Engineer: The target is single-stranded DNA-binding protein from Roseateles, possibly a single domain of it: MDLTKRTVEVVGIKLAPWEMDGKKGVTSELYRKVALDDRRNDGENRVIKGHCTAAIKVDEKLLRRIVHLPVPFWCELTEEEMSNGKTVQQVVVDLRPVDLAKPSKGNAAAAAA

The starting antibody Fv, numbered sequentially along each chain, is: VH: QVQLVQSGGGVVQPGRSLKLSCLASGYTFSKYAINWVKQRPGRGLEWIGRIIFKYGLIHYNQDFKDRFTISRDKSKNTLYLQMNSLRPEDTAVYYCARLRDFELDDWGQGTLVTVSS VL: DIQMTQSPSTLSASVGDRVTITCKASENIEDYLSWYQQKPGKAPKLLIYGASSLETGVPSRFSGSGSGTDFTLTISSLQPDDFATYYCGQFDVDTITFGQGTKVEVK

Co-folded model of the target and the binder:
């Protein structure tokens, strides 16, 4: 059993029920900020800079823990490597918000700057 | 100063409706979830539901969702609790409160609702 | 829903006493627990968040401890201003539940 921890910057959350052809489910994802791969820039023909997002599937119970938090925030993910016998995937088994801003009641707007 | 200022309470007859207001001032209201909490006289605290103001994302305690509606007016920085088909057991003080992270760190002053004949 | 059980329901104490109030969760809530103080006619006031973190402006005689399912609020030396009702509160998945309250009253 491999447990790994990594800290990601959560910039989005999607928790959305769906129904199609008699099947029901819930999309349950967080979106982390990820740097674009700029290692092959040449400044002339290849110009890559900045960030994008990457989705991570999270069990609905775990995601509901954080759905109320203002984005962005940093979150520690605990992941376990799991297999169905054919493929191996990383599964989020725990999450914990970290380094949350605690703006004073009168300073919430100033803390955002 | 961060303030949650409540209004809209009063005495009403059973079966009637009442709309409570919670005005936020002094901070960016839109990022946070604001909650409604009920306290019957001489009783403990009971969570009704919340709304994340920016997104209009509402979640209810299932015991209240059939008669109570949470809404907001973005232009007035105000949240509402619409209470329908009021019963004597709805007699209570109602609070609005901000959920900072996992705690209610800022509370309105409370609004008394009395349901009696 | 997670059930929160406080004890005792009522506590008689004198100024200067060490007061201990406990709160038990029906399942593991890690450290996502808060303590609130309420005086008659007033809104609740946050004392402790994250099980043990003291809210700004709260006197240092208040402290919180515990994690998982068992939590304690301690007042090291009770003052006249501390006669009030105390509630624990926790965030479950997407709901909030409170303990029944503990009234601390003069002996």
């Amino acid at each position: 059993m491999d447990l790994t921890k990594r800290t990601v910057e959560v910039v989005g959350i999607k928790l959305a029920p769906w129904e199609m052809d008699g099947k029901k489910g819930v999309t349950s994802e967080l979106y982390r900020k990820v740097a674009l791969d700029d290692r092959r820039n040449d400044g002339e023909n290849r110009v890559i800079k900045g960030h994008c997002t990457a989705a991570i599937k999270v069990d609905e119970k775990l995601l509901r823990r954080i759905v109320h938090l203002p984005v962005p925030f940093w979150c520690e993910l605990t992941e376990e490597e799991m297999s169905n016998g054919k493929t191996v995937q990383q599964v989020v088994v725990d999450l914990r918000p970290v380094d949350l801003a605690k703006p004073s009641k009168g300073n919430a707007a100033a803390a955002a700057a | 100063q961060v303030q949650l200022v409540q209004s809209g309470g009063g005495v009403v007859q059973p079966g009637r409706s009442l709309k409570l207001s919670c005005l936020a001032s002094g901070y960016t209201f839109s990022k946070y979830a604001i909650n409604w909490v009920k306290q019957r006289p001489g009783r403990g605290l009971e969570w009704i539901g919340r709304i994340i103001f920016k997104y209009g994302l509402i979640h209810y305690n299932q015991d209240f969702k059939d008669r109570f509606t949470i809404s907001r007016d973005k232009s007035k920085n105000t949240l509402y609790l619409q209470m329908n088909s009021l019963r004597p057991e709805d007699t209570a003080v109602y609070y609005c409160a901000r959920l900072r992270d996992f705690e209610l760190d800022d509370w309105g002053q409370g609004t008394l609702v009395t349901v009696s004949s | 829903d997670i059930q929160m059980t406080q004890s005792p329901s009522t506590l008689s104490a004198s100024v200067g006493d060490r007061v201990t109030i406990t709160c038990k969760a029906s399942e593991n809530i890690e450290d996502y627990l808060s303590w609130y103080q309420q005086k008659p006619g007033k809104a609740p006031k946050l004392l402790i968040y994250g099980a043990s973190s003291l809210e700004t402006g709260v006197p240092s005689r208040f402290s919180g401890s515990g994690s998982g399912t068992d939590f304690t609020l301690t007042i090291s030396s009770l003052q006249p201003d501390d006669f009030a009702t105390y509630y624990c509160g926790q965030f479950d998945v997407d709901t909030i539940t409170f303990g029944q309250g503990t009234k601390v009253e003069v002996k």

Analyst: Every structure and binding outcome here comes from computation, not from experiment.

Engineer: What does heavy-chain L57→H, in CDR-H2, do?

Analyst: It is predicted to bind better and becomes the working design. The starting antibody has no reliably modelled placement on the target, while this mutant does. H57 itself makes no lasting contact with the target, so the contacts don't explain the gain.

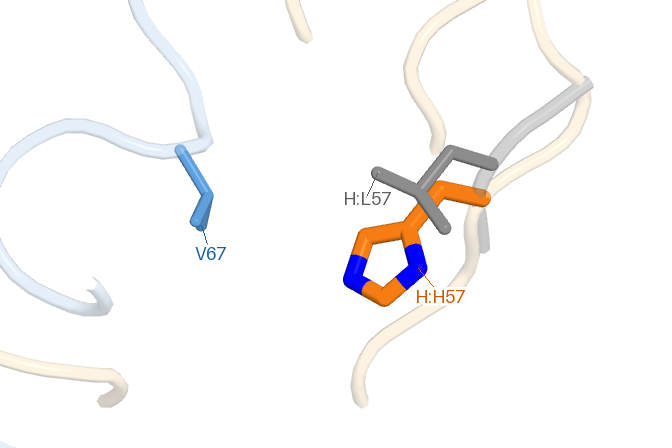
Heavy-chain L57→H beside target V67, with the old side chain in gray, the new one in orange and target residues in blue. The close-ups each come from a single predicted structure, whose polar contacts are dashed; only those that persist from model to model count as bonds in the text.

Engineer: How about heavy-chain Y27→I and D101→Y together with light-chain F91→W?

Analyst: Predicted affinity is much lower, and the complex can no longer be modelled with confidence. In the working design, heavy-chain D101 in CDR-H3 hydrogen-bonds through its backbone to target H68, rests against target L100 and forms a salt bridge with target K102. Light-chain F91 in CDR-L3 also lies against H68, while heavy-chain Y27 makes no stable contact. Larger rings may crowd the histidine, but no single change can be blamed.

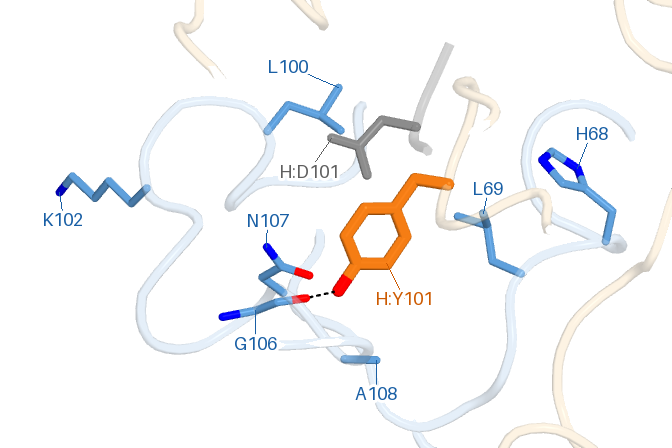
Heavy-chain D101→Y with target H68, L69, L100 and K102.

Engineer: And light-chain D92→Y, in CDR-L3?

Analyst: The predicted effect is strongly positive, and this is the new working design. The aspartate's salt bridge with target R65 gives way to a tyrosine lying against that arginine. Light-chain Y32 and heavy-chain F102 lose touch with R65, but Y32 gains a hydrogen bond to target R96, and heavy-chain R98 gains one to the backbone of target S104. An aromatic ring may suit the arginine's long, flat-ended side chain better than an exposed charge pair does.

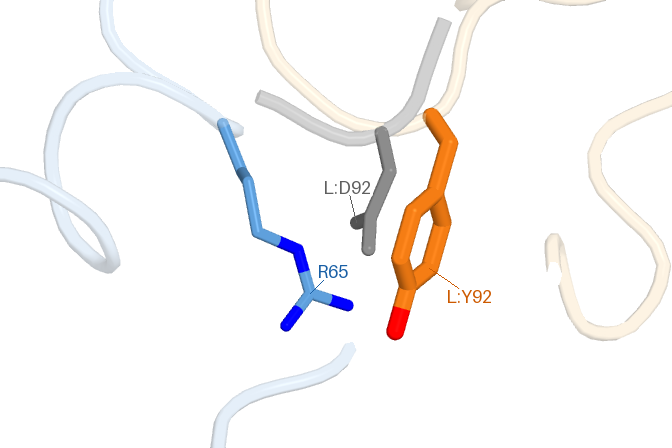
Light-chain D92→Y with target R65.

Engineer: What happens with light-chain V93→Y, next door?

Analyst: Predicted affinity is about the same, so the valine stays. It already touches target R65, and the tyrosine extends to target K61 as well. Meanwhile, the heavy-chain R98 hydrogen bond and a salt bridge between light-chain E55 and target K105 disappear, perhaps offsetting the added contact.

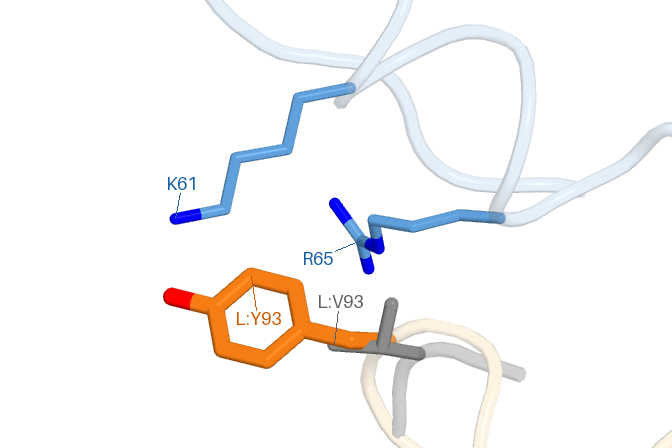
Light-chain V93→Y with target K61 and R65.

Engineer: What about heavy-chain E103→D, in CDR-H3?

Analyst: That mutant is predicted to bind worse. The glutamate forms a salt bridge with target K102, whereas the aspartate holds no steady contact. The charge is the same, so the missing methylene probably leaves it short of the lysine. The hydrogen bonds from heavy-chain R98 and light-chain Y32 go too.

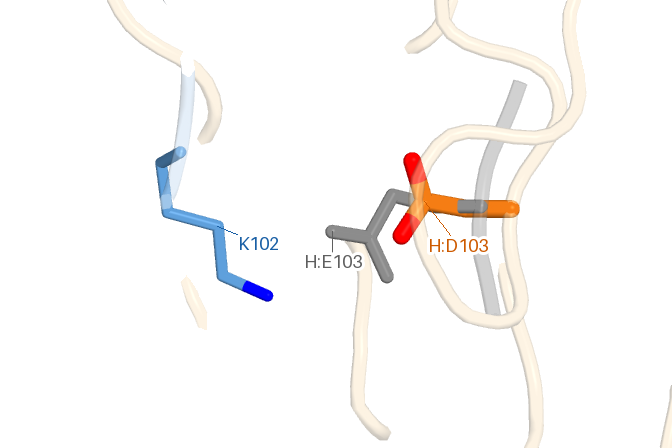
Heavy-chain E103→D with target K102.

Engineer: And the opposite exchange in CDR-L3, light-chain D94→E?

Analyst: The predicted effect is neutral, and the change is not kept. The aspartate only grazes target R64, while the longer glutamate lies along it and forms a salt bridge. Heavy-chain V2 also gains a backbone hydrogen bond with target K105, and heavy-chain R98 loses its bond to S104. A new salt bridge does not guarantee a net gain.

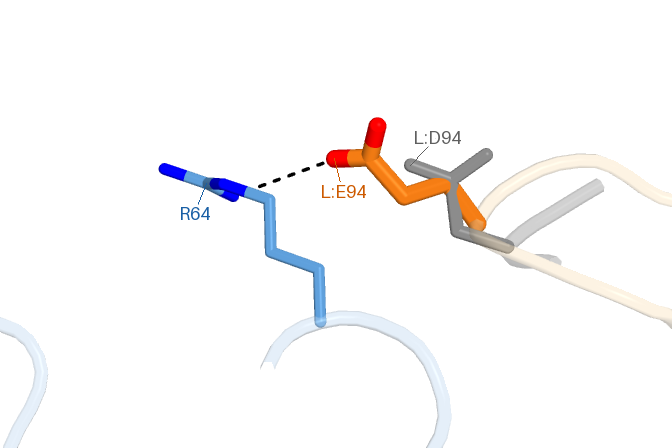
Light-chain D94→E with target R64.

Engineer: How do heavy-chain I52→A and R100→D fare with light-chain Y92→E?

Analyst: They are predicted to bind far worse, with the antibody sitting differently. In CDR-H2, A52 loses the isoleucine's contact with target H68. In CDR-H3, R100 lies against target K102 and P103, but the aspartate only brushes K102 and K105. Light-chain E92 restores a salt bridge to target R65, while heavy-chain Y32 leaves target P70 and P103. Complementary charges apparently fail to make up for lost packing, though each change's share is unknown.

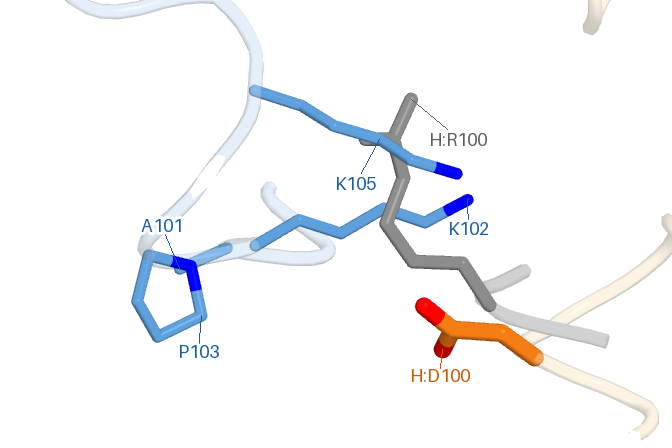
Heavy-chain R100→D with target A101, K102, P103 and K105.

Engineer: What does heavy-chain D105→G do, in CDR-H3?

Analyst: Predicted affinity is lower. The aspartate has only glancing contact with target P103 and K105, and the glycine has no stable contact. Heavy-chain R100 also comes off P103, and light-chain Y49 comes off target K102. The aspartate may help shape the loop, which glycine would leave more flexible.

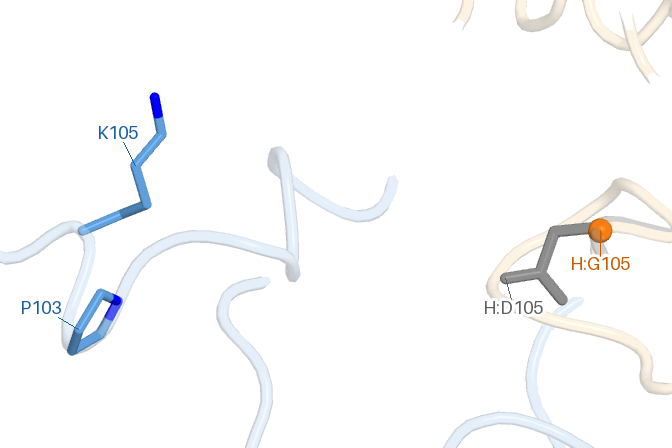
Heavy-chain D105→G with target P103 and K105.

Engineer: And heavy-chain D101→I?

Analyst: The predicted effect is negative. Isoleucine keeps the backbone hydrogen bond to target H68 and touches target P97, but gives up the L100 contact and the K102 salt bridge. The antibody moves, so that CDR-H2 gains contacts with target H68, P70 and V71 while heavy-chain K31 and Y32 in CDR-H1 lose P70. A bulky, branched side chain may not fit here without displacing its neighbours.

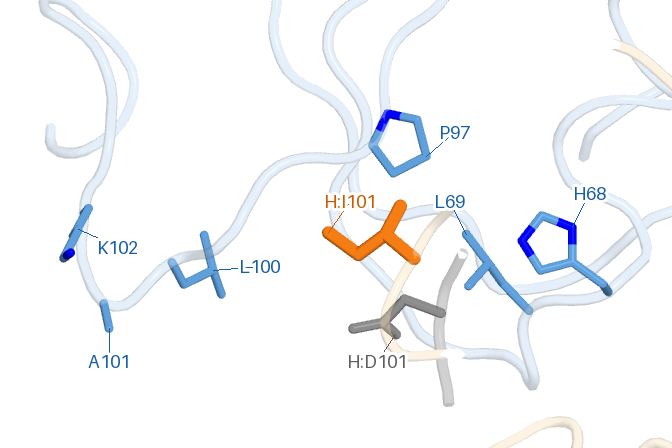
Heavy-chain D101→I with target H68, L69, P97, L100, A101 and K102.

Engineer: What about heavy-chain D105→F with light-chain D31→Y and Y92→R?

Analyst: This mutant is predicted to bind much worse, and no dependable arrangement emerges. It removes the salt bridge between light-chain D31 in CDR-L1 and target R96, and replaces the ring against target R65 with a like charge. It also puts a large hydrophobic group at heavy-chain 105. Any of these could contribute.

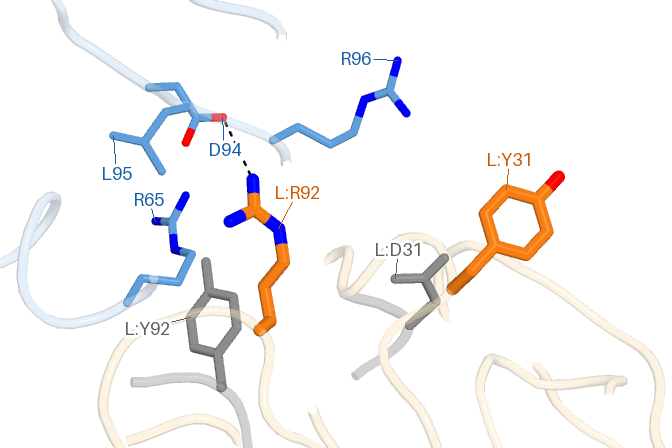
Light-chain Y92→R and D31→Y with target R65, D94, L95 and R96.

Engineer: What if light-chain D31→Y is made alone?

Analyst: Predicted affinity drops. The salt bridge with target R96 becomes a faint contact with R96 and P97, the antibody repositions, and heavy-chain Y32 loses target P103. Trading an acid for tyrosine helps beside R65, but this position seems to need the charge.

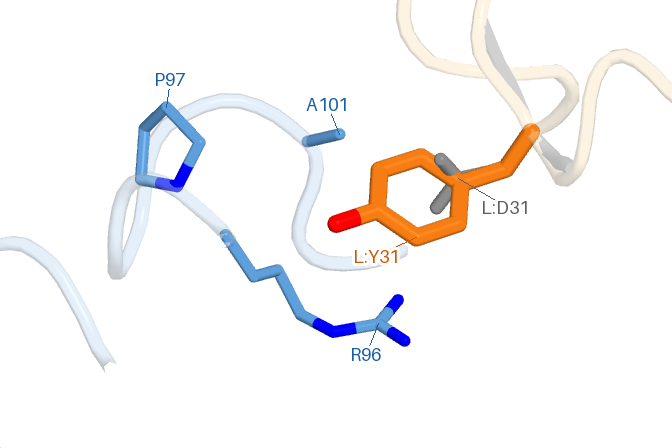
Light-chain D31→Y with target R96, P97 and A101, the old binder overlaid on the new pose.

Engineer: How about heavy-chain F102→L with light-chain Y32→P and F91→Q?

Analyst: The predicted effect is strongly negative, leaving no trustworthy model of the complex. In the working design, heavy-chain F102 in CDR-H3 nestles among target H68, L69, P97 and L100. Light-chain Y32 in CDR-L1 hydrogen-bonds to target R96, and F91 flanks H68. Removing these rings together probably strips the core of the interface, though their separate roles remain unresolved.

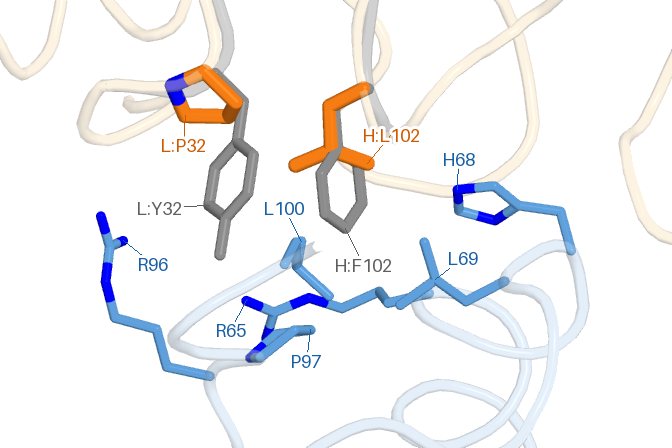
Heavy-chain F102→L and light-chain Y32→P, overlaid on the earlier design's pose, with target R65, H68, L69, R96, P97 and L100.

Engineer: And heavy-chain R100→D by itself?

Analyst: It is predicted to bind worse. The arginine sits close to the like charge of target K102, so an acid looks attractive. Yet the aspartate touches K102 without forming a salt bridge and loses target P103, and the heavy-chain R98 hydrogen bond goes as well. The arginine's long side chain may supply packing that outweighs the repulsion.

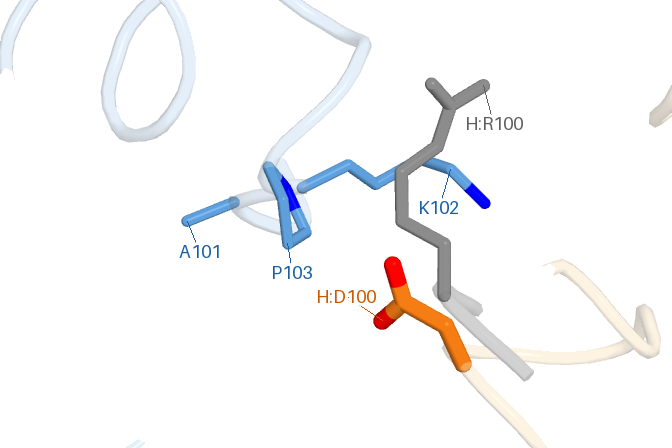
Heavy-chain R100→D with target A101, K102 and P103.

Engineer: What comes of heavy-chain D101→G with light-chain V93→Y and D94→E?

Analyst: Predicted affinity is higher, and all three changes enter the working design. G101 keeps the backbone hydrogen bond to target H68 while shedding the L100 and K102 contacts, and heavy-chain R100 and E103 also disengage from K102. Light-chain Y93 spans target K61 and R65, E94 forms a salt bridge with R64, and Y32 regains R65. Both CDR-L3 changes are neutral alone, so glycine may let the loops settle toward the target's basic helix. It is never tested alone, however, so the credit belongs to the combination.

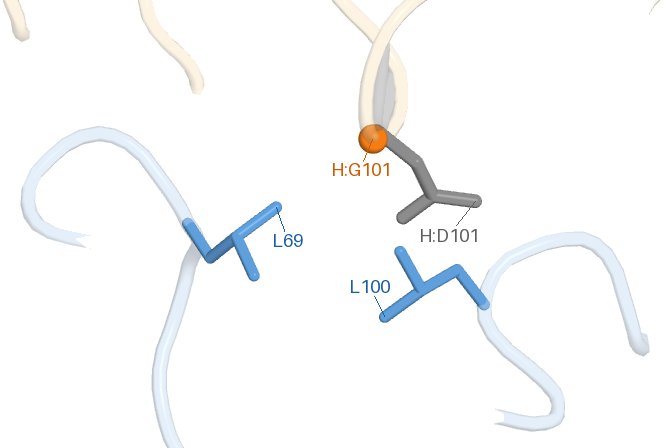
Heavy-chain D101→G with target L69 and L100, the old binder overlaid on the new pose.

Engineer: What about heavy-chain R100→K with light-chain F91→Y and Y92→R?

Analyst: That combination is predicted to bind far worse, and the antibody shifts. Heavy-chain K100 only skims target A101, where the arginine now rests. Light-chain Y91 adds a hydrogen bond to target H68, but R92 replaces the tyrosine's packing and backbone hydrogen bond at target R65 with a clash of like charges. Light-chain Y32 loses R65 and R96, and Y93 loses K61. Repulsion is a plausible cause, though it is not isolated.

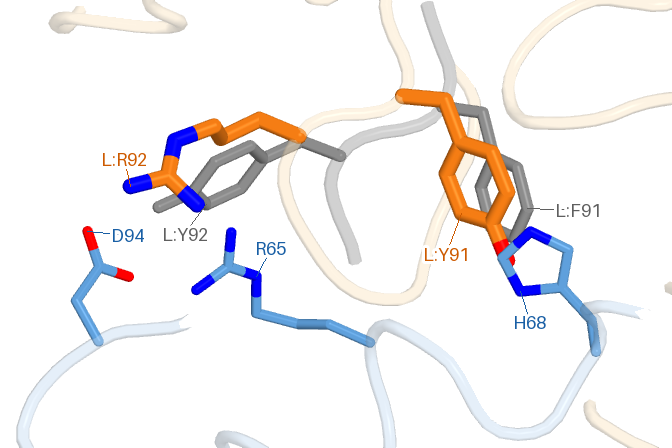
Light-chain Y92→R and F91→Y with target R65, H68 and D94.

Engineer: And heavy-chain G101→P with light-chain Y32→Q and F91→G?

Analyst: Predicted affinity falls sharply, and the antibody has no convincing placement. Proline restricts the backbone and lacks an amide hydrogen, which could disrupt the bond to target H68. The light-chain changes remove the ring beside H68 and the one bridging target R65 and R96. Their effects can't be separated.

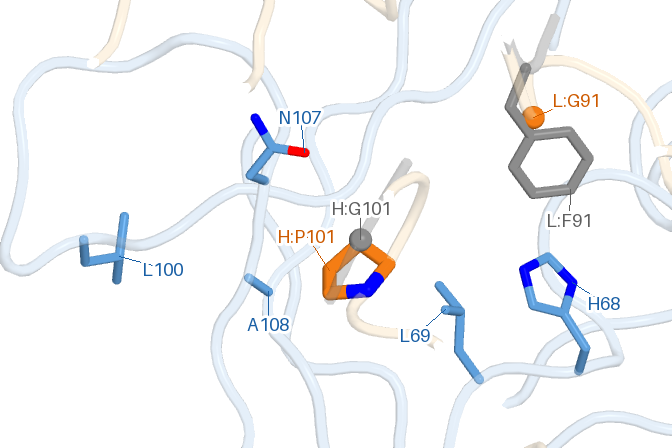
Heavy-chain G101→P and light-chain F91→G with target H68, L69 and L100.

Engineer: What does light-chain Y32→K do?

Analyst: The predicted effect is negative. The tyrosine leans on target R65 and hydrogen-bonds to R96, whereas the lysine does neither and brings a positive charge close to R65. Light-chain E30 switches its salt bridge from R96 to R65, and Y93 picks up target R64. These rearrangements apparently don't replace a neutral ring between the arginines.

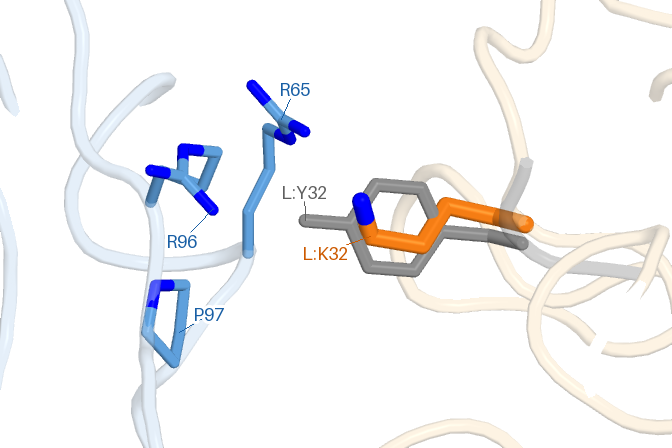
Light-chain Y32→K with target R65, R96 and P97.

Engineer: Which design comes out best overall?

Analyst: The one carrying heavy-chain L57→H and D101→G with light-chain D92→Y, V93→Y and D94→E. It is predicted to bind far better than the start, with a confidently modelled interface.

Its sequence is: VH: QVQLVQSGGGVVQPGRSLKLSCLASGYTFSKYAINWVKQRPGRGLEWIGRIIFKYGHIHYNQDFKDRFTISRDKSKNTLYLQMNSLRPEDTAVYYCARLRGFELDDWGQGTLVTVSS VL: DIQMTQSPSTLSASVGDRVTITCKASENIEDYLSWYQQKPGKAPKLLIYGASSLETGVPSRFSGSGSGTDFTLTISSLQPDDFATYYCGQFYYETITFGQGTKVEVK

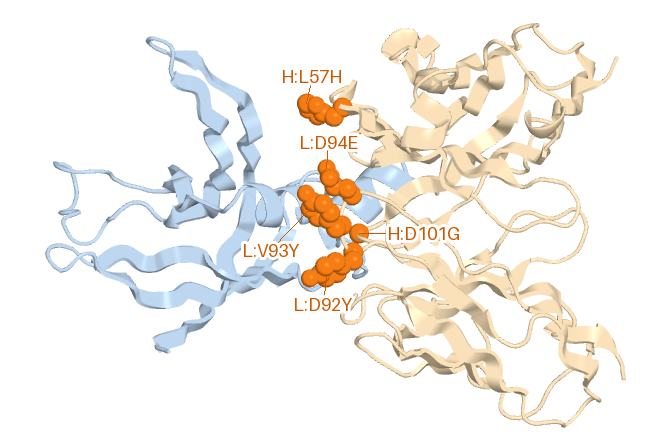
The whole final complex, with the target in pale blue, the binder in pale orange and side chains that differ from the start as orange spheres.

Engineer: So what does this target want from a binder?

Analyst: The predictions favor hydrophobic cover around the loop containing target H68. Heavy-chain I52, L99 and F102 and light-chain F91 surround the histidine, with F102 also reaching target L69, P97 and L100. Heavy-chain 101 supplies a backbone hydrogen bond and does well as aspartate or, in combination, glycine. Alongside, heavy-chain K31 and Y32 cover target P70, and R100 joins light-chain Y49 on target A101.

The target's arginines call for different partners. R65 favors aromatic rings, above all light-chain Y92, accompanied by Y32 and Y93. R96 favors the acid at light-chain D31, with support from E30 and the Y32 hydrogen bond. R64 pairs with light-chain E94, though that change brings no predicted gain alone.

The predictions argue against positive charges beside R65, bulk at heavy-chain 101 and stripping the central aromatic rings, although some of that evidence comes from combined changes. They also disfavor shortening heavy-chain R100, E103 or D105, and giving up good packing just to match charges.